# Substitutions in a nanobody against a Syf1-like HAT-repeat domain

The target is a pre-mRNA-splicing factor Syf1-like N-terminal HAT-repeats domain-containing protein from Protostomia: MPRIWLDNCEFLMSQGLITRTRRTFDRALRALPITQHPRIWPLYIKFVRMYDLKETAVRVYRRYLKVRWHRIGSLDFRV

The starting binder is a nanobody (VHH): QVQLVESGGGSAQPGGSLRLSCAVSGSIIAIRYRGWFRQAPGKQRELVARIRVFYDTENYADSVKGRFTISRDNGWNTVYLQSNSLKPEDSAVYYCNVRKYGSSPYYYEDYWGQGTQVTVSS

Predicted starting complex, target first:
């Protein structure tokens, strides 16, 4: 269930546990069917922005904006 | 060890506006919600508006939707309540609230300010 994963991620974010939070988001995406992933991405994106995780942000935006982001000439990624 | 200081309360005419502010000091980690509650004489304390910190999403009581706006500064040091189109039924003591996580995702600790009186003439 996305809610349980999101509740844990929110808690871990609040504790400043960056590595555990990232791993928990990634596990949520692996455990949940792709139809539920839109429930996860909004909080995951806020997490990567909040902690300025540039490398993780590239992976997350690529996964989230898959088609448009791979066309780099037409999409300018700015922080 | 969170301390909350409200300001901006007072008297208003029907249709008027007031802007409430709540400054936080002390430990600001582990916060889940920042918001405003109110309590009129003889009534239970009720939610007015709150922001879920990590989603940055707002919730409003039905009685204030479209009239009140909650906002915050970028650092979450101050939370505001812009109260427009005030009605006599909005008269109450307004409390700033912080809800923090306890030891697990499902336990919370509430911190309250001293309250600020809002009085709207009938």
């Amino acid at each position: 269930m996305p809610r349980i994963w999101l509740d844990n991620c929110e808690f871990l974010m609040s504790q400043g546990l960056i590595t555990r939070t990232r791993r928990t988001f990634d596990r949520a995406l692996r455990a949940l069917p792709i139809t539920q992933h839109p429930r996860i991405w909004p909080l995951y994106i806020k997490f990567v922005r909040m902690y300025d995780l540039k490398e993780t942000a590239v992976r997350v935006y690529r996964r989230y904006l898959k088609v448009r982001w791979h066309r780099i000439g037409s999409l300018d990624f700015r922080v | 060890q969170v301390q909350l200081v409200e300001s901006g309360g007072g008297s208003a005419q029907p249709g008027g506006s007031l802007r409430l502010s709540c400054a936080v000091s002390g430990s600001i980690i582990a916060i889940r919600y920042r918001g405003w509650f109110r309590q009129a004489p003889g009534k239970q304390r009720e939610l007015v508006a709150r922001i879920r910190v990590f989603y940055d999403t707002e919730n409003y009581a039905d009685s204030v939707k479209g009239r009140f706006t909650i906002s915050r500064d970028n650092g979450w040091n101050t939370v505001y309540l812009q109260s427009n189109s005030l009605k006599p039924e909005d008269s109450a003591v307004y409390y700033c609230n912080v809800r923090k996580y306890g030891s697990s995702p499902y336990y919370y600790e509430d911190y309250w300010g001293q309250g600020t009186q809002v009085t709207v003439s009938s």

Numbering runs sequentially along each chain and follows no antibody scheme. All structures and outcomes here come from computer prediction, with nothing measured at the bench.

The site is a helical surface where the target's acidic Asp7 and Glu10 lie beside Phe11, Met13 and Ser14, with Leu43, Lys46 and Met50 nearby. The nanobody brings Ala30 from CDR1; Arg52, Phe54 and Tyr55 from CDR2; and Tyr101, Pro105 and Tyr106 from CDR3.

Each round alters the working design, the best so far, and is judged against it. Substitutions are always in the binder and carry forward only when the variant comes out ahead.

## Round 1

The binder's Tyr55, in CDR2, rests against the target's Glu10 and Leu43. Would Tyr55Asp count as an affinity-maturing change?

Prediction: No, it erodes affinity severely. The variant has no reliable placement on the target. Aspartate probably fails to cover Leu43 as the ring does, and it brings negative charge toward Glu10.

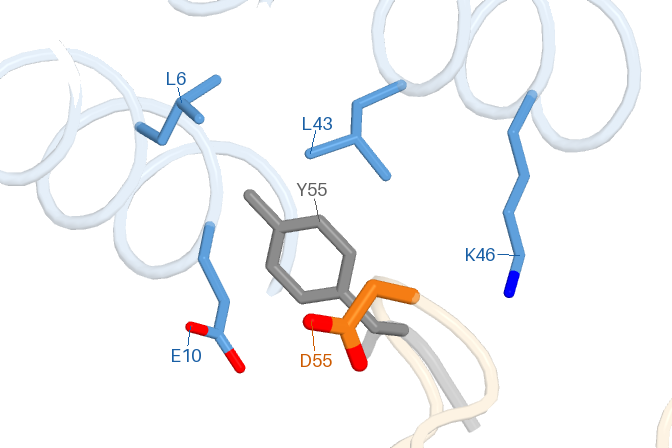
Tyr55Asp near the target's Leu6, Glu10, Leu43 and Lys46, with the old side chain gray, the new one orange and target residues blue. In every panel, a dashed line is a polar contact in that particular model; the description keeps to bonds found in a majority of the models.

## Round 2

Arg32, in CDR1, grazes the target's Glu10, while Tyr55 lies on Glu10 and Leu43. What would you expect from Arg32Lys together with Tyr55Asp?

Prediction: Weaker binding is likely, and the starting design stays. The binding position is again uncertain. Lysine preserves the positive charge, and Tyr55Asp alone is already costly, so the aspartate is the likelier cause.

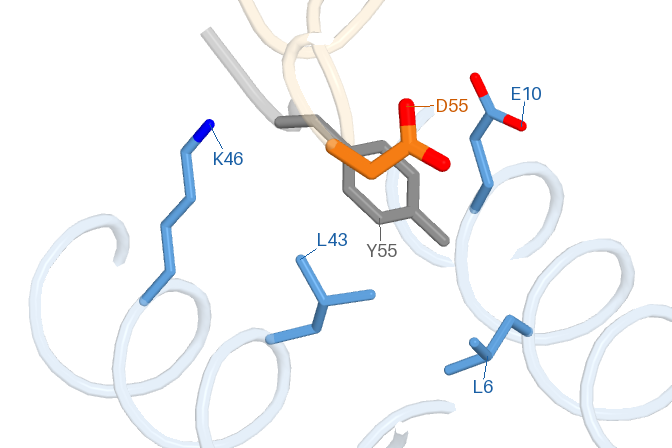
Tyr55Asp with the target's Leu6, Glu10, Leu43 and Lys46.

## Round 3

Ala30, in CDR1, forms a backbone-to-backbone hydrogen bond with the target's Ser14. Does Ala30Tyr reduce affinity?

Prediction: Yes, it reduces it sharply. No dependable complex emerges. Tyrosine has the same backbone groups, but where two main chains approach this closely there may be little room for a larger side chain.

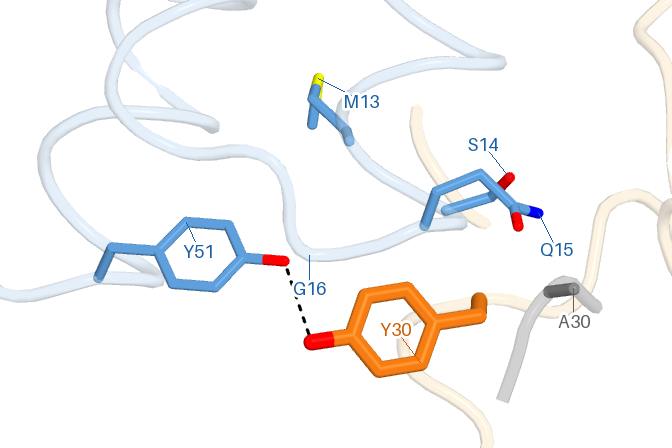
Ala30Tyr near the target's Met13, Ser14, Gln15 and Tyr51.

## Round 4

Asp56, in CDR2, brushes the target's Lys46, and Tyr106, in CDR3, leans on its Asp7. Should we expect Asp56Ser with Tyr106Asn to leave binding intact, or change it?

Prediction: They change it for the worse and are set aside. The model cannot place this variant with confidence. Losing a negative charge near Lys46 or a ring against Asp7 could each be responsible.

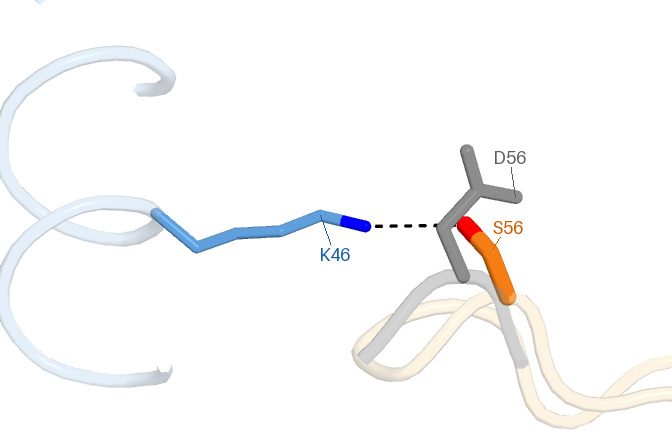
Asp56Ser beside the target's Lys46.

## Round 5

Ser104, in CDR3, makes only glancing contact with the target's Phe11. How would you characterise the effect of Ser104Gly?

Prediction: Favourable, as binding improves, and Gly104 enters the working design. Contact with Phe11 remains marginal, so it does not explain the gain. Glycine allows backbone angles that other residues resist, which may help the loop settle.

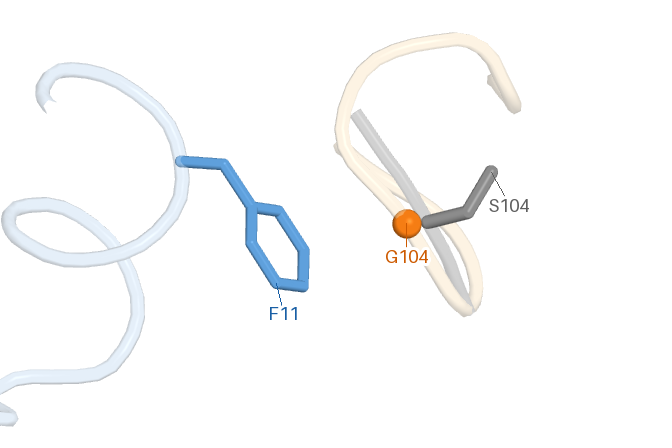
Ser104Gly beside the target's Phe11.

## Round 6

Ala30 now just skims the target's Ser14 and Gln15. Tyr101, in CDR3, hydrogen-bonds to Glu10 and lies across Glu10, Phe11 and Ser14. Could Ala30Gln with Tyr101Val give a tighter hold?

Prediction: No, the hold is far looser, and both are dropped. The arrangement on the target becomes uncertain. Glutamine may crowd position 30, and valine may be too short to replace the ring, but their effects cannot be separated.

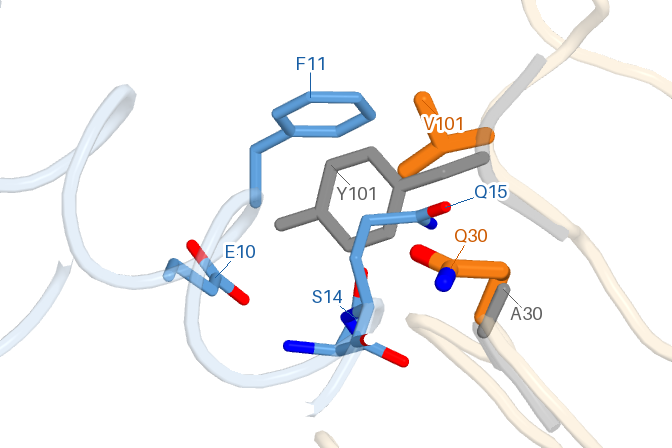
Tyr101Val and Ala30Gln, overlaid on the earlier design's pose, with the target's Glu10, Phe11, Ser14 and Gln15.

## Round 7

Asp56 has only its light contact with the target's Lys46. Would Asp56His mature affinity?

Prediction: No, affinity falls steeply. There is no trustworthy pose to inspect. So faint a contact hardly explains the loss, though aspartate may attract Lys46 from a distance or help shape CDR2.

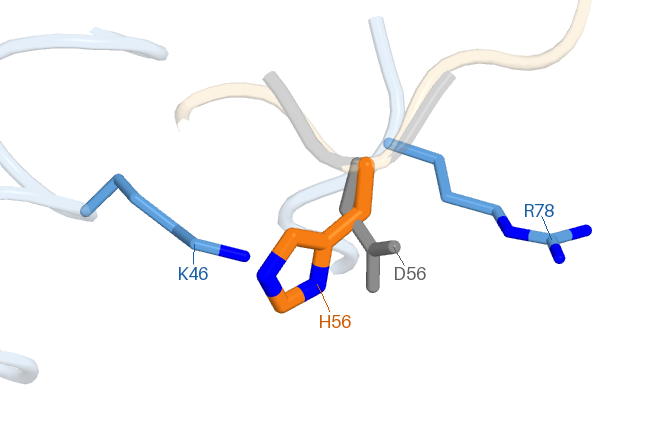
Asp56His, overlaid on the earlier design's pose, with the target's Lys46 and Arg78.

## Round 8

Tyr101 spans the target's Glu10, Phe11 and Ser14, hydrogen-bonding to Glu10. What would you expect from Tyr101Asn alone?

Prediction: Binding probably weakens, so tyrosine stays. Asn101 still touches Phe11 and forms a hydrogen bond to Ser14, but loses Glu10, against which the binder's Arg32 now packs. A small amide appears to be a poor exchange for a broad aromatic surface.

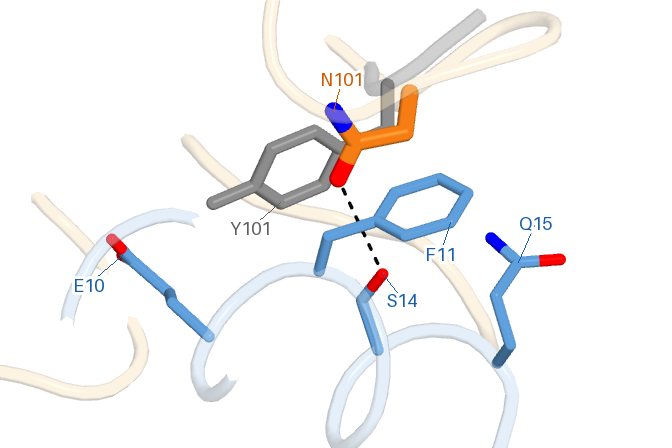
Tyr101Asn among the target's Glu10, Phe11, Ser14 and Gln15.

## Round 9

Thr57, in CDR2, has no lasting target contact, while Tyr106 now both rests on and hydrogen-bonds to the target's Asp7. Does Thr57Ile with Tyr106Arg reduce affinity?

Prediction: Yes, greatly, and neither is kept. The binder's placement is unresolved. Arginine could in principle pair with Asp7, but it may lose tyrosine's fit or be repelled by the target's Arg3. Ile57 could also contribute.

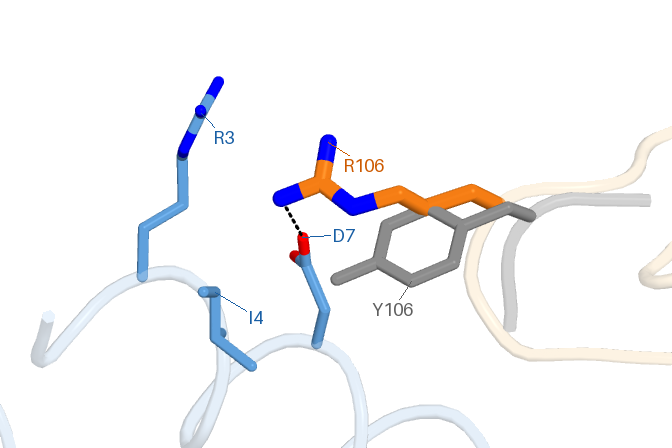
Tyr106Arg near the target's Arg3, Ile4 and Asp7.

## Round 10

Phe54, in CDR2, covers the target's Glu10, Met13, Ser14 and Met50. Tyr101 sits on Glu10, Phe11 and Ser14, with its hydrogen bond to Glu10. Will Phe54Val with Tyr101Phe leave binding intact, or change it?

Prediction: They change it for the better, and both join the working design. Val54 gives up Met50 but keeps the other partners. Phe101 keeps the packing without the hydrogen bond, and the binder's Pro105 gains contact with Asp7. The ring at 101 seems to matter more than its hydroxyl, although the credit belongs to the pair.

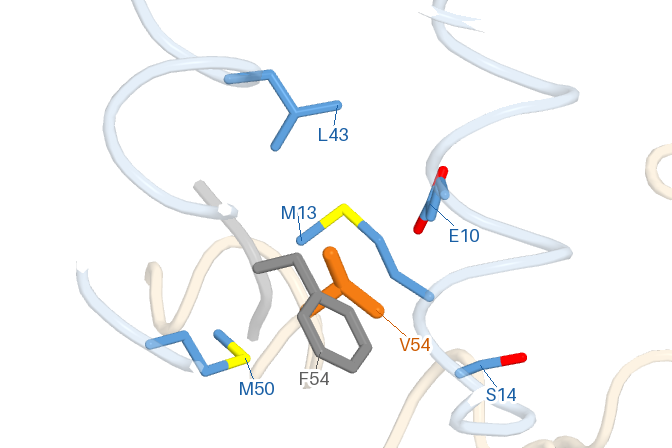
Phe54Val with the target's Glu10, Met13, Ser14, Leu43 and Met50.

## Round 11

Arg52, in CDR2, forms salt bridges with the target's Asp7 and Glu10, while lying near the like-charged Arg3. How would you characterise Arg52Lys?

Prediction: Strongly unfavourable, so arginine stays. No convincing pose is found, even though the charge is conserved. Arginine's wide guanidinium group can probably bridge both carboxylates in a way that lysine's compact amino group cannot.

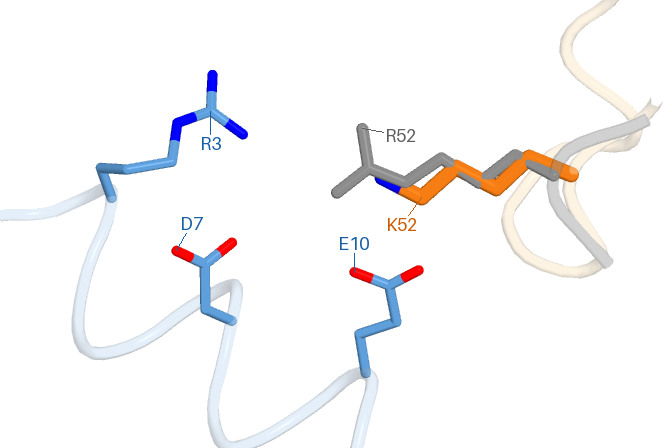
Arg52Lys, overlaid on the earlier design's pose, with the target's Arg3, Asp7 and Glu10.

## Round 12

Tyr55 lies against the target's Glu10 and Leu43, and Tyr106 packs and hydrogen-bonds at Asp7. Could Tyr55His with Tyr106Trp tighten the hold?

Prediction: No, it loosens considerably, and both tyrosines remain. The modelled complex is too uncertain to read. Histidine is smaller and more polar, while tryptophan is bulkier and lacks the hydroxyl. Aromatic character alone seems insufficient in at least one of these places.

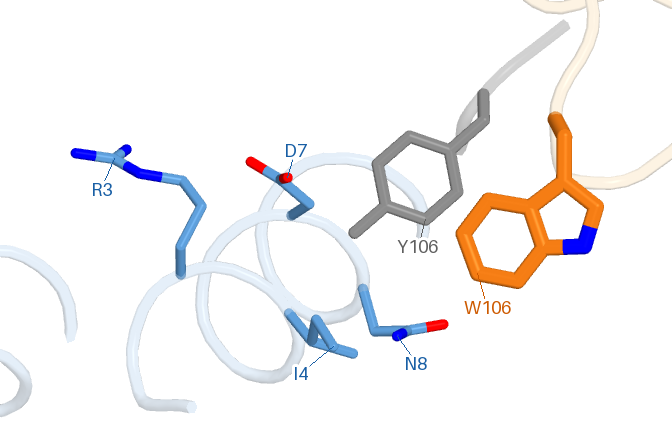
Tyr106Trp, overlaid on the earlier design's pose, with the target's Arg3, Ile4, Asp7 and Asn8.

## Round 13

Tyr55 still meets the target's Glu10 and Leu43, and Gly104 grazes Phe11. Would Tyr55Asp with Gly104Ser be affinity-maturing?

Prediction: No, affinity erodes badly, and the working design stands. The binder finds no assured position. Each substitution runs against an earlier lesson, since one puts an acid near Glu10 and the other undoes the gain of round 5.

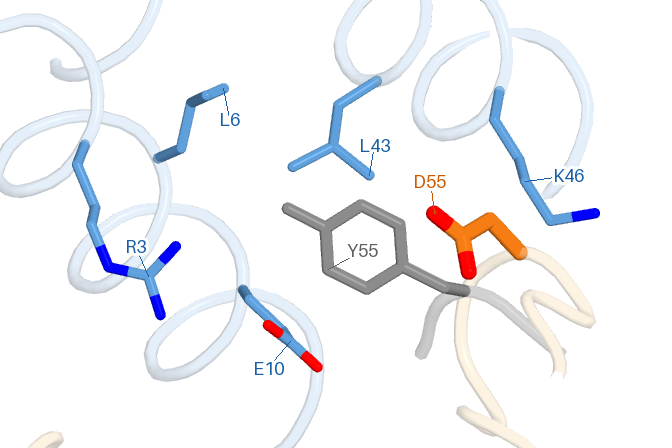
Tyr55Asp with the target's Arg3, Leu6, Glu10, Leu43 and Lys46.

## Round 14

Asp56 brushes the target's Lys46, and Phe101 covers Glu10, Phe11 and Ser14. What would you expect from Asp56Val with Phe101Tyr?

Prediction: Expect much weaker binding, so neither carries forward. Val56 still brushes Lys46 and Tyr101 regains the hydrogen bond to Glu10, but the binder's Val54 loses Ser14 and its Pro105 loses Asp7. The hydroxyl may shift the fit. Losing Asp56 is also suspect, given round 7.

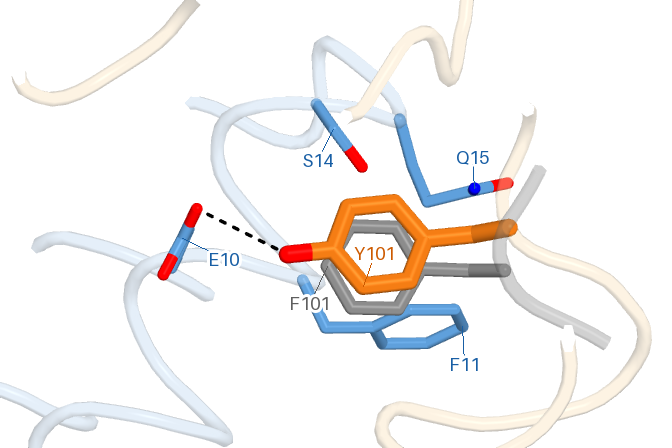
Phe101Tyr among the target's Glu10, Phe11, Ser14 and Gln15.

## Round 15

In the working design, Ala30 hydrogen-bonds through its backbone to the target's Ser14, and Pro105, in CDR3, nestles against Asp7, Asn8 and Phe11. Does Ala30Gln with Pro105Tyr reduce affinity?

Prediction: Yes, by a wide margin, and both are discarded. No reliable contacts can be assigned. Both add bulk close to the helix, and removing proline also releases a constraint on the loop, so either could upset the fit.

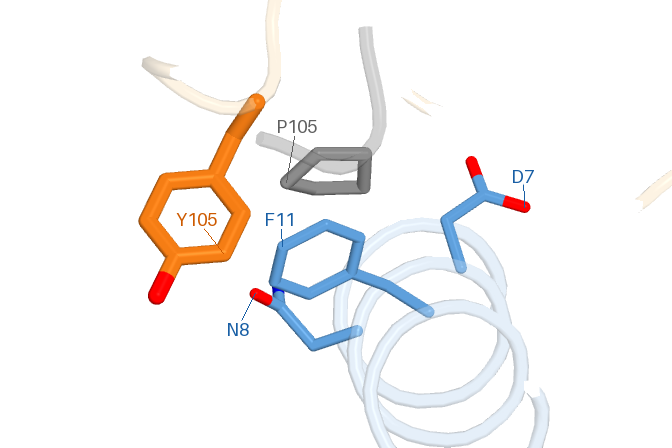
Pro105Tyr, overlaid on the earlier design's pose, with the target's Asp7, Asn8 and Phe11.

## Round 16

Arg32 now forms a salt bridge with the target's Glu10, and Val54 touches Glu10, Met13 and Ser14. Should Arg32Phe with Val54Ala leave binding intact, or change it?

Prediction: They change it much for the worse and are not adopted. The pose is left in doubt. Phenylalanine removes a positive charge beside Glu10, and alanine may be too small to reach Met13. Either or both could account for the loss.

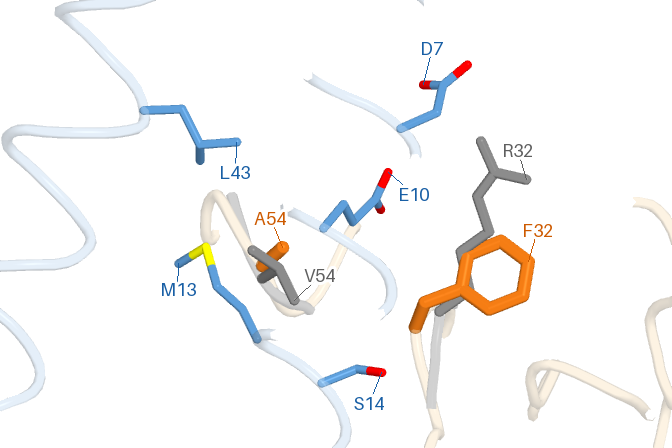
Val54Ala and Arg32Phe, overlaid on the earlier design's pose, with the target's Asp7, Glu10, Met13 and Ser14.

## Round 17

Tyr55 rests on the target's Glu10 and Leu43, while Gly104 lies at the edge of Phe11. How would you characterise Tyr55Arg with Gly104Glu?

Prediction: Very unfavourable, leaving the working design unchanged. The variant cannot be positioned reliably. Arginine's charge might suit Glu10, but its chain is probably a poor substitute for a ring on Leu43. Glutamate also takes away glycine's backbone freedom, which may add to the cost.

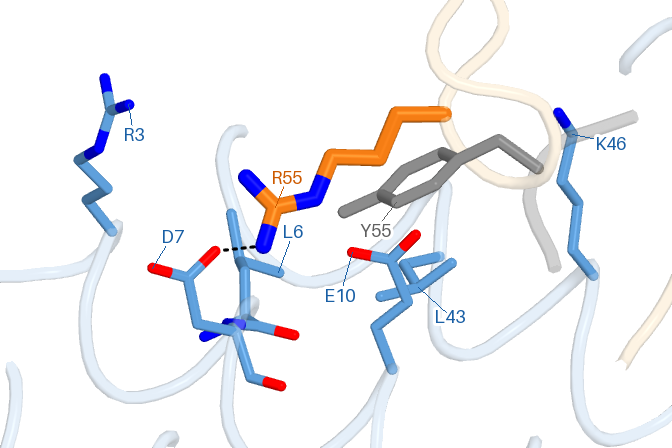
Tyr55Arg with the target's Arg3, Asp7, Glu10, Leu43 and Lys46.

## Round 18

In CDR1, Ile29 lightly touches the target's Ser14, and Arg32 makes its salt bridge with Glu10. Could Ile29His with Arg32Lys give a tighter hold?

Prediction: Yes, the hold tightens, and both enter the working design. His29 only skims Ser14, Lys32 packs on Glu10 without the salt bridge, and the binder's Pro105 loses contact with Asp7. These contacts offer no clear reason for the gain, and neither substitution can be credited alone.

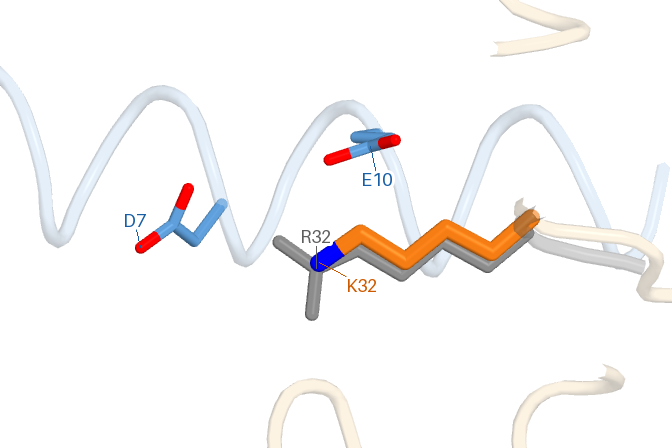
Arg32Lys near the target's Asp7 and Glu10.

## Round 19

Tyr55 covers the target's Glu10 and Leu43, and Tyr106 lies against Asp7 and hydrogen-bonds to it. Would Tyr55Ser with Tyr106Lys mature affinity?

Prediction: No, affinity drops heavily, and both are rejected. No credible placement results. Serine keeps a hydroxyl and lysine offers a charge to Asp7, but neither supplies the flat packing surface that these positions appear to need.

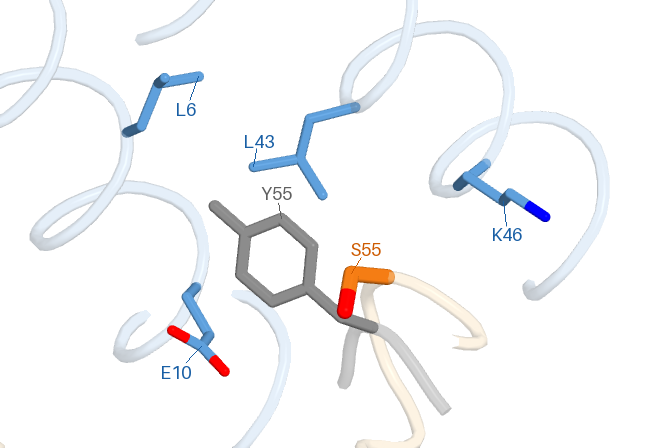
Tyr55Ser with the target's Leu6, Glu10, Leu43 and Lys46.

## What this target wants from a binder

The best design overall comes from round 18 and carries Ile29His, Arg32Lys, Phe54Val, Tyr101Phe and Ser104Gly. It is predicted to bind far better than the start, with a confidently modelled interface.

Its sequence is: QVQLVESGGGSAQPGGSLRLSCAVSGSIHAIKYRGWFRQAPGKQRELVARIRVVYDTENYADSVKGRFTISRDNGWNTVYLQSNSLKPEDSAVYYCNVRKFGSGPYYYEDYWGQGTQVTVSS

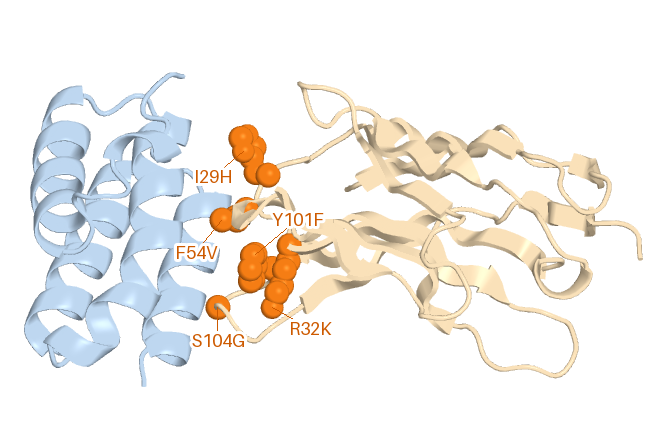
The whole final complex, with the target pale blue, the binder pale orange and side chains that differ from the start as orange spheres.

The predictions favor a binder organized around the target's Glu10 and its helical neighbours. Arginine at binder position 52 bridges Asp7 and Glu10, and lysine does not replace it. Position 32, also beside Glu10, accepts either of these positive residues.

Around those charges, the models favor close packing. The binder's Tyr55 covers Glu10 and Leu43, Tyr106 packs and hydrogen-bonds at Asp7, and Pro105 meets Asn8 and Phe11. Position 101 prefers an aromatic ring across Glu10, Phe11 and Ser14, with phenylalanine doing well alongside a compact hydrophobic valine at 54. A small alanine at 30 suits the backbone approach to Ser14, and glycine is favored over serine at 104.

The predictions argue against bulk at 30, an acid at 55, a small polar residue at 101 and giving up Asp56, however slight its contact. Every variant lacking Tyr55 or Tyr106 also falls behind, although most carry another substitution that may share the blame.